The starting design was an antibody Fv modelled against large ribosomal subunit protein uL23 from the PVC group. Its heavy chain lay over the end of a target helix, and its light chain reached the neighbouring loops. All structures and outcomes here were computed, and none was measured in the laboratory. Residues were numbered sequentially along each chain.

Target: MKHAGIIRKVQITEKGTKLACENQYILEVAPKANKIEIKSAVEKYFGVHVLAVRTQNYKGTLRTLKNRRVVRDSGWKRAIVTVKAGERIESVS

Starting design: VH: EVQLVESGGGLVQPGGSLRLSCEASEIFEYYYQYNWVRQAPGKGLEWVSIISYQDATNYADSVKGRFTISRDNSKNTMYLQMNSLRAEDTAVYYCARLTSTTEDDFWGQGTLVTVSS VL: QSVLTQPPSVSAAPGQKVTISCSGSSSIMGSSSMSWYQQLPGTAPKLLIYDNNKRPSGIPDRFSGSKSGTSATLGITGLQTGDEADYYCGTYLSLLRVWVFGGGTKLTVL

Predicted complex (target, then binder):
């Protein structure tokens, strides 16, 4: 599987900043990406060693449109990656 | 296979400016880390600058404030704007997509920059 | 002065083995993933070894890498005249977001 499009976003939030101090990063990933693909993409894109990947699937949120129709947003997948001590994934906040 | 092609080198006087370009052969690569690495005649490799995810940049101390790395994803092209050039900036400039954790290291052929009166 | 130190030159006869060292501070070497590059005269660098000891596709197994403590080593066995080149160690320091390279080692095959 190609690595393009696997990683959608590196989250930089107050919670993500605390996890980064412990070598952990929160990523939004493609819904069908598996842990092996996520590890490979992170290592290739950021030049780090990934020690662990955890994933969480989220159902889309229900919301009411202006015409009162109820729709469900697309689902998404979150990954929490642990990198080797002394390494960092850097992005601009 | 990724191919990187540099252009824009040439002869320039001290204090002058020059813009280098690096065109990539494959579709949109803004997730990868792209670098400029230079090599003065008869000398070793010297890292110059990096652009990475979300256009995060960094520079060697020797070029900070004078050089600016950027990219245009629609053209698959990275740039190095070099201002206030000095004789010690004379080198072959390589663009490179580098990691140290995978075999995906790619180098261009280099472009010569000569800074001389 | 490079933060990664290499001998300026090494030499050996065809068919023999040579090693090239690359050393740095414990803070650099402790978390780094070392790459080795071959630069033939007049050409761009080419990756020989990544992640301390792994070979890219197409690199013969007579090229090897290791890393222990504050030192990394490139080994070349069955030396050929075509191996005469400059060799560089290099690594990405993700905490600082910089690449560092060794000063280079000129290999002469006598």
């Amino acid at each position: 599987m190609k690595h393009a499009g696997i990683i959608r976003k590196v989250q930089i939030t107050e919670k993500g900043t605390k996890l980064a101090c412990e070598n952990q990063y929160i990523l939004e990933v493609a819904p069908k990406a598996n842990k092996i693909e996520i590890k490979s993409a992170v290592e290739k894109y950021f030049g780090v060693h990934v020690l662990a990947v955890r994933t969480q699937n989220y159902k889309g949120t229900l919301r009411t449109l202006k015409n009162r129709r109820v729709v469900r947003d697309s689902g998404w997948k979150r990954a929490i990656v642990t990198v080797k001590a002394g390494e960092r994934i850097e992005s601009v906040s | 296979e990724v191919q990187l092609v540099e252009s824009g080198g040439g002869l320039v006087q001290p204090g002058g400016s020059l813009r280098l370009s690096c065109e990539a052969s494959e579709i949109f690569e803004y997730y990868y880390q792209y670098n400029w690495v230079r090599q003065a005649p008869g000398k070793g490799l010297e890292w110059v600058s990096i652009i990475s995810y979300q256009d995060a940049t960094n520079y060697a101390d020797s070029v900070k404030g004078r050089f600016t790395i950027s990219r245009d994803n629609s053209k698959n092209t990275m740039y190095l704007q070099m201002n206030s050039l000095r004789a010690e900036d004379t080198a072959v400039y390589y663009c490179a997509r580098l990691t140290s954790t995978t075999e995906d290291d790619f180098w261009g052929q280099g472009t010569l920059v000569t800074v001389s009166s | 002065q490079s933060v990664l130190t290499q001998p300026p030159s090494v030499s050996a006869a065809p068919g023999q083995k040579v090693t090239i060292s690359c050393s740095g501070s414990s803070s650099i070497m402790g978390s780094s993933s070392m790459s080795w590059y071959q630069q033939l005269p007049g050409t761009a660098p080419k990756l020989l070894i990544y992640d301390n000891n792994k070979r890219p596709s197409g690199i013969p197994d007579r090229f090897s890498g290791s890393k222990s403590g504050t030192s990394a080593t490139l080994g070349i066995t069955g030396l050929q005249t075509g191996d005469e080149a400059d060799y560089y160690c290099g690594t990405y320091l993700s905490l600082l977001r910089v690449w560092v390279f060794g000063g280079g080692t000129k290999l002469t095959v006598l």

Heavy-chain Y31, Y32, Q33 and Y53 gathered around target K44, Y45 and F46, while CDR-H3 covered target E43, K44 and G47 to H49. The light chain met target H49, G86, R88 and E90.

Engineered into the starting design, heavy-chain Y32→L + Y53→F was predicted to tighten binding, and the result became the parent. In CDR-H1, L32 kept the tyrosine's contact with target K44 but left Y45. In CDR-H2, Y53 had hydrogen-bonded to the target V10 backbone and touched V10, F46 and S91, whereas F53 settled against I7, Y45 and F46. Heavy-chain Y31 moved from target I7 to H3 and A4. A better hydrophobic fit was plausible, although this design could not separate the substitutions.

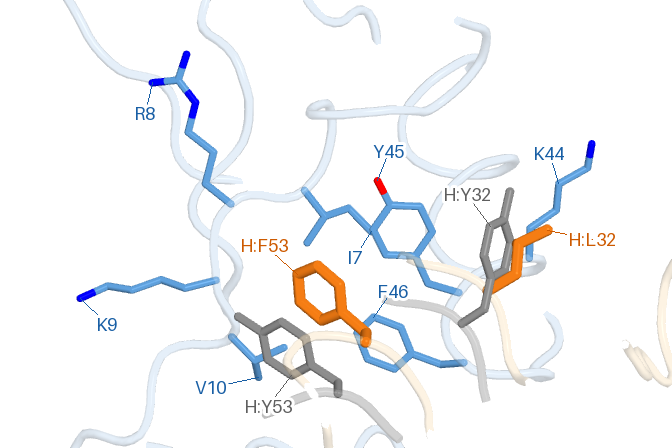
Heavy-chain Y32→L + Y53→F near target I7, K44, Y45 and F46, with old side chains gray, new ones orange and target residues blue. These views use one predicted model apiece and draw its polar contacts as dashes; the discussion ignores those that don't recur across predictions.

Under heavy-chain Q54→Y, the modelled interaction was strongly disfavoured. Q54 had hydrogen-bonded to the target R8 backbone, and the variant could not be placed reliably. A rigid ring may have fitted poorly where a flexible amide had reached the strand.

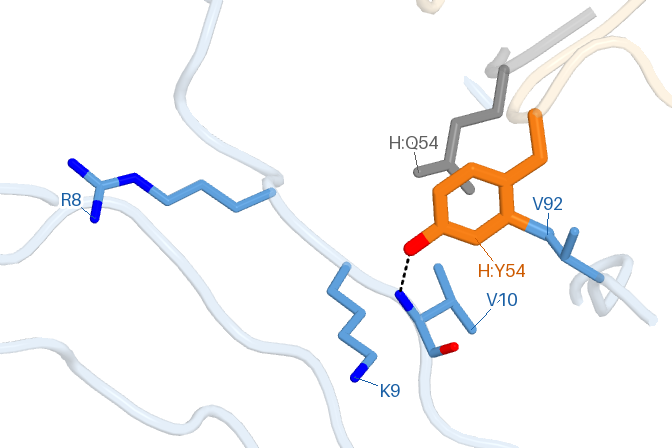
Heavy-chain Q54→Y beside target R8, K9, V10 and V92.

For heavy-chain F53→Y + light-chain S31→R + S94→V, predicted binding was far worse than the parent's, and no dependable pose emerged. F53 had rested on target I7, Y45 and F46, S31 had touched G86, and S94 had hydrogen-bonded to the R88 backbone. An added hydroxyl, a bulky charge or a lost polar group could each have contributed.

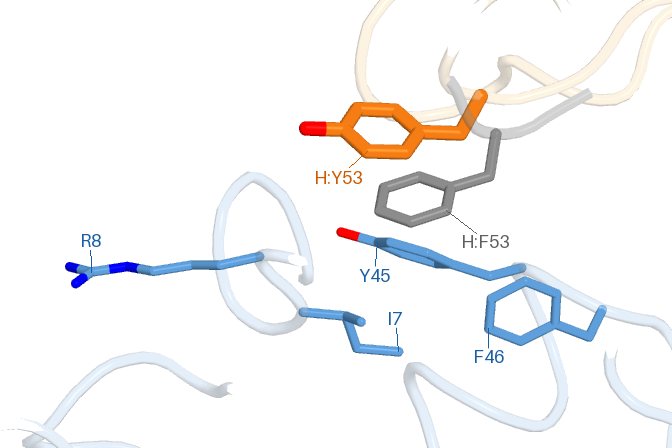
Heavy-chain F53→Y, laid onto the parent's pose, with target I7, R8, Y45 and F46.

With heavy-chain F53→Y alone, the parent remained the better predicted binder. The tyrosine recovered its hydrogen bond to the target V10 backbone but left I7 and Y45. Heavy-chain Y31 bonded to the target I7 backbone again, and heavy-chain E29 formed a salt bridge with target K44. These polar gains apparently did not repay the loss of phenylalanine's nonpolar packing.

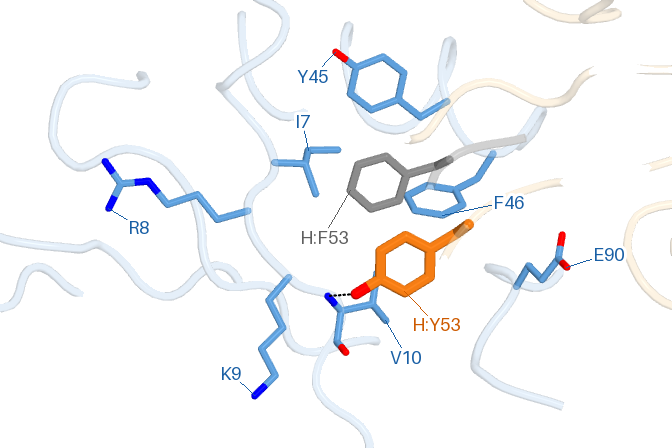
Heavy-chain F53→Y among target I7, V10, Y45 and F46.

After heavy-chain F53→L + light-chain L95→I, the binder showed a large loss in predicted affinity. F53 had covered the hydrophobic patch at target I7, Y45 and F46, and L95 had lain against G86 and R88. Both replacements were nonpolar, which suggested that shape mattered, but the complex was too uncertain to show which was responsible.

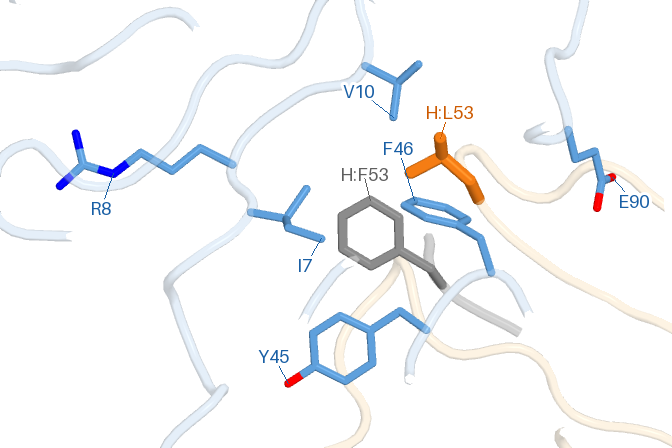
Heavy-chain F53→L near target I7, Y45 and F46.

Introduced into the parent, heavy-chain Y31→T loosened predicted binding. The tyrosine had spanned target H3, A4 and Y45. The variant had no well-defined pose, and threonine was probably too short to bridge the target's N-terminus and helix.

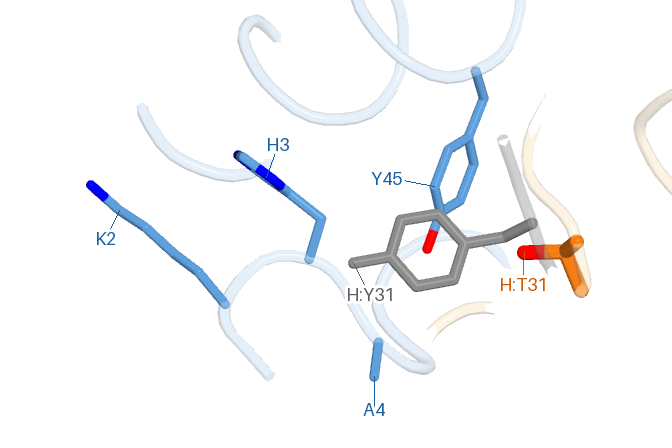
Heavy-chain Y31→T facing target H3, A4 and Y45.

Under heavy-chain A56→R + T99→N + light-chain S31→V, the modelled interaction was favoured, and this design became the parent. A56 had only grazed target V92, whereas R56 lay along V92 and the acidic E90. T99 had lacked a persistent contact, but the N99 amide hydrogen-bonded to the backbone of target E43 and K44, where the helix ended. V31 touched target G86 as serine had. Heavy-chain T102 gained contact with target E43, and heavy-chain T101 lost its hydrogen bond there. No substitution could be credited individually.

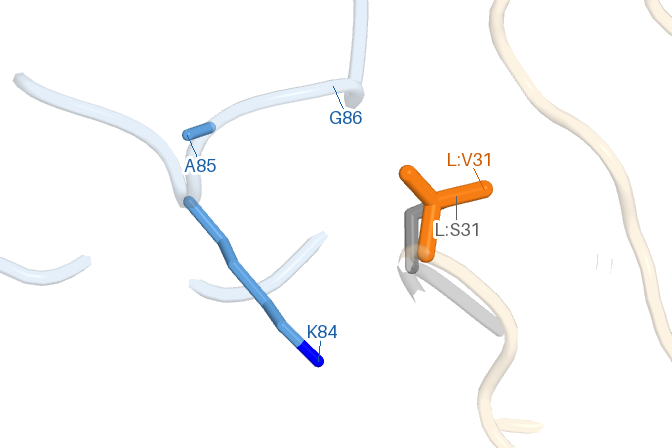
Light-chain S31→V beside target K84, A85 and G86.

Heavy-chain Y31→S was computed to bind far worse than this parent and yielded no trustworthy pose. Like threonine, serine offered a hydroxyl without the ring that had met target H3, A4 and Y45, pointing again to a need for reach and surface area.

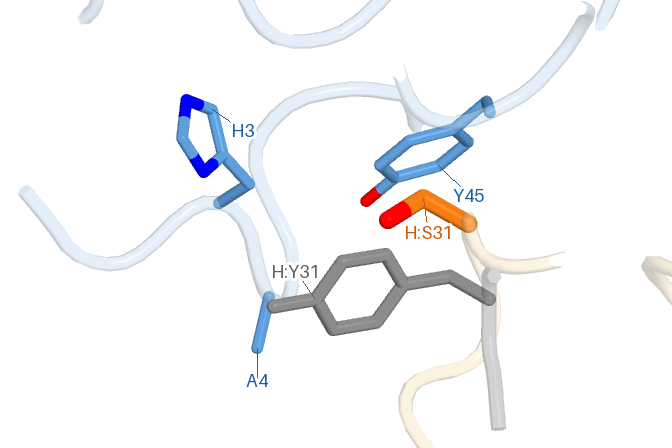
Heavy-chain Y31→S, laid onto the parent's pose, with target H3, A4 and Y45.

With light-chain D51→S + S94→H, the parent stayed ahead in predicted binding. In CDR-L2, S51 retained the hydrogen bond to target H49 but lost the aspartate's packing and charge. In CDR-L3, H94 retained the bond to the target R88 backbone and added packing on E87 and R88. Weaker support for target H49 or crowding by the new ring might have outweighed these additions.

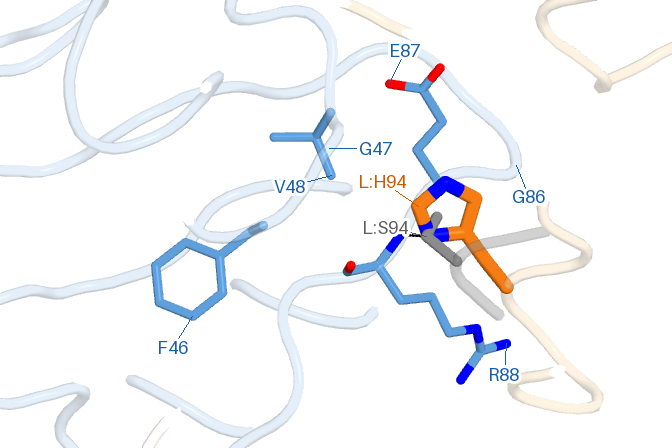
Light-chain S94→H near target G86, E87 and R88.

After heavy-chain T101→Y + light-chain S94→K + R97→K, predicted affinity fell sharply, and the binder's position became uncertain. T101 had fitted against target G47, V48 and H49, S94 had bonded to the R88 backbone, and R97 had formed a salt bridge with E90. Larger side chains at the first two sites may have been obstructive, while lysine kept arginine's charge without its geometry.

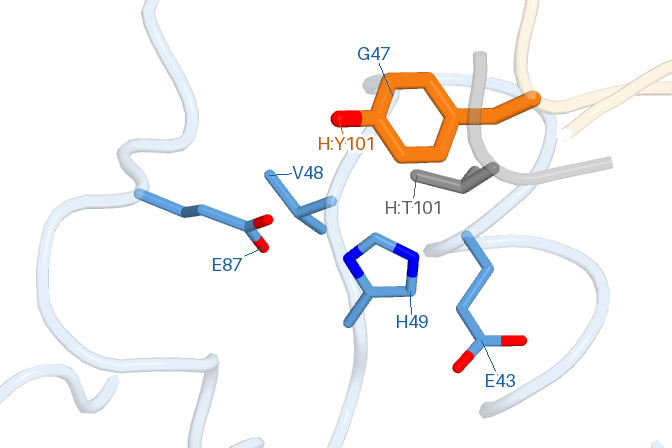
Heavy-chain T101→Y beside target G47, V48 and H49.

Built into the parent, heavy-chain Q33→R greatly weakened predicted binding. Glutamine had hydrogen-bonded to the target F46 backbone, whereas arginine bonded to the backbone of K44 and Y45. The longer, charged side chain may have been costly to bury near target K44, even with hydrogen bonds available.

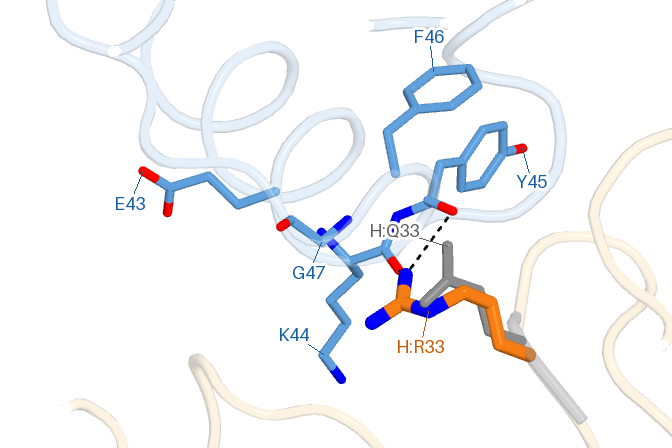
Heavy-chain Q33→R at target K44, Y45 and F46.

Under light-chain S33→T + Y92→N, the computed interaction was heavily disfavoured, with no settled binding mode. S33 had hydrogen-bonded to target H49, and Y92 had only brushed F46 and G47. The added methyl may have crowded the histidine, or the tyrosine may have supported the antibody's own loops; the contacts did not resolve this.

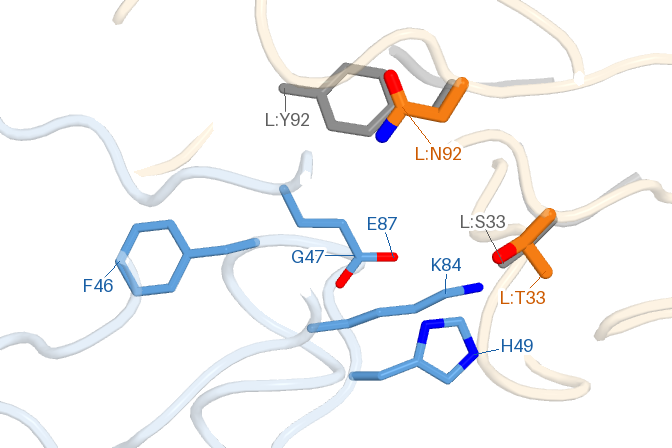
Light-chain S33→T + Y92→N near target F46, G47 and H49.

Light-chain L95→A was predicted to bind about as well as the parent, which was retained. Alanine still touched target R88, although heavy-chain T102 lost contact with target E43. The leucine's extra bulk appeared to contribute little.

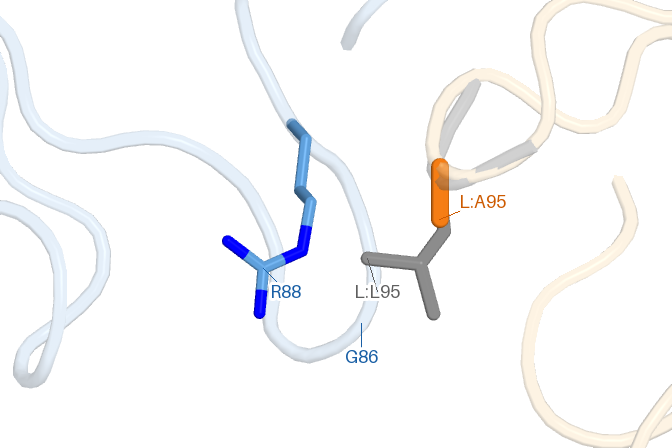
Light-chain L95→A beside target G86 and R88.

With heavy-chain F53→L + N99→R, the parent was by far the better predicted binder. L53 held target F46 and reached S91 but gave up I7 and Y45. R99 bonded to the backbone of target K44 and Y45 in place of E43 and K44, and lay against F46 and G47. Heavy-chain Y31 lost target H3 and A4, and heavy-chain L32 lost target K44. Either substitution could have unseated CDR-H1.

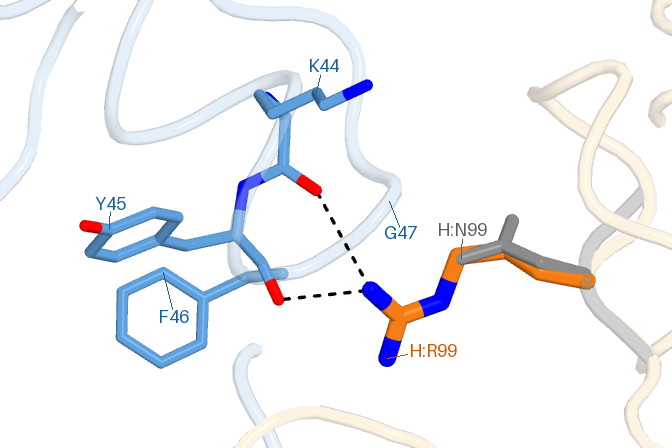
Heavy-chain N99→R, with the parent laid onto the new pose, beside target K44, Y45, F46 and G47.

After heavy-chain Y31→F + D104→E + light-chain L95→E, the binder lost predicted affinity. F31 still met target H3, A4 and Y45, E104 kept the salt bridge with K44, and E95 still touched R88. These unchanged contacts did not explain the decline.

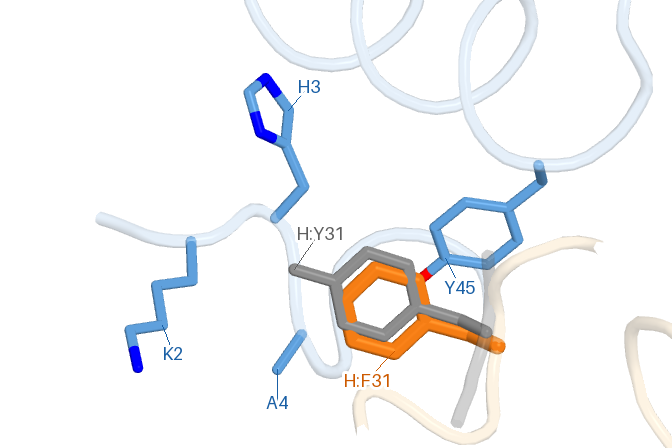
Heavy-chain Y31→F against target H3, A4 and Y45.

Engineered into the parent, heavy-chain T101→V strengthened predicted binding and was kept. Valine covered target G47, V48 and H49 as threonine had. Since the parent's threonine no longer hydrogen-bonded to target E43, exchanging its hydroxyl for a methyl probably suited the site at little cost. The gain came despite the loss of the salt bridge between heavy-chain D104 and target K44.

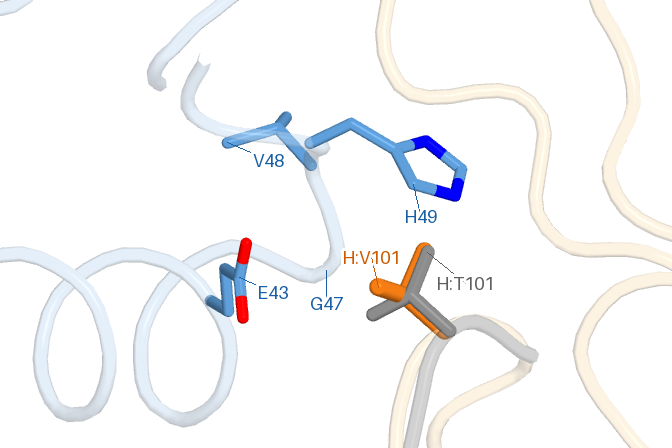
Heavy-chain T101→V against target G47, V48 and H49.

This last design was the best overall, carrying heavy-chain Y32→L + Y53→F + A56→R + T99→N + T101→V and light-chain S31→V. Its predicted binding was far better than that of the starting design, although the interface was modelled with only moderate confidence.

Final design: VH: EVQLVESGGGLVQPGGSLRLSCEASEIFEYYLQYNWVRQAPGKGLEWVSIISFQDRTNYADSVKGRFTISRDNSKNTMYLQMNSLRAEDTAVYYCARLNSVTEDDFWGQGTLVTVSS VL: QSVLTQPPSVSAAPGQKVTISCSGSSSIMGVSSMSWYQQLPGTAPKLLIYDNNKRPSGIPDRFSGSKSGTSATLGITGLQTGDEADYYCGTYLSLLRVWVFGGGTKLTVL

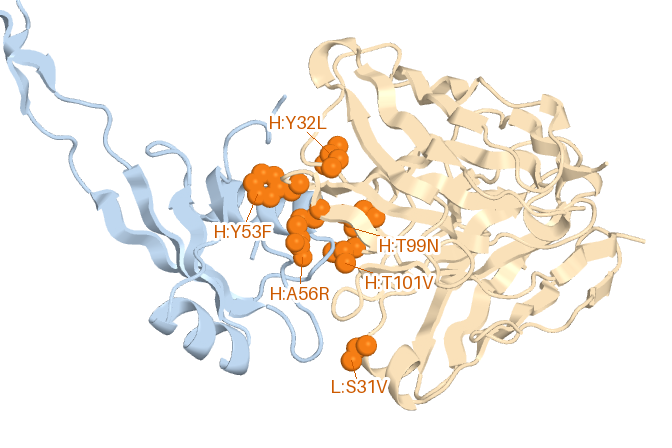
The final complex, with the target pale blue, the binder pale orange and side chains that differ from the start as orange spheres.

Taken together, the predictions favoured nonpolar packing around the end of the target helix, supported by hydrogen bonds to its backbone. In the heavy chain, this meant phenylalanine at 53 on target I7, Y45 and F46, tyrosine at 31 across H3, A4 and Y45, and valine at 101 on G47 to H49. Glutamine was preferred at heavy-chain 33 and 54. Heavy-chain L32, R56 and N99 and light-chain V31 were supported only in combination. Light-chain S33 and D51 at target H49, S94 at R88 and R97 at E90 appeared worth retaining, though none was changed alone, while light-chain 95 tolerated alanine. The predictions argued against small residues at heavy-chain 31, a hydroxyl at 53, arginine at 33 and tyrosine at 54, and against assuming that added polar contacts would improve the fit.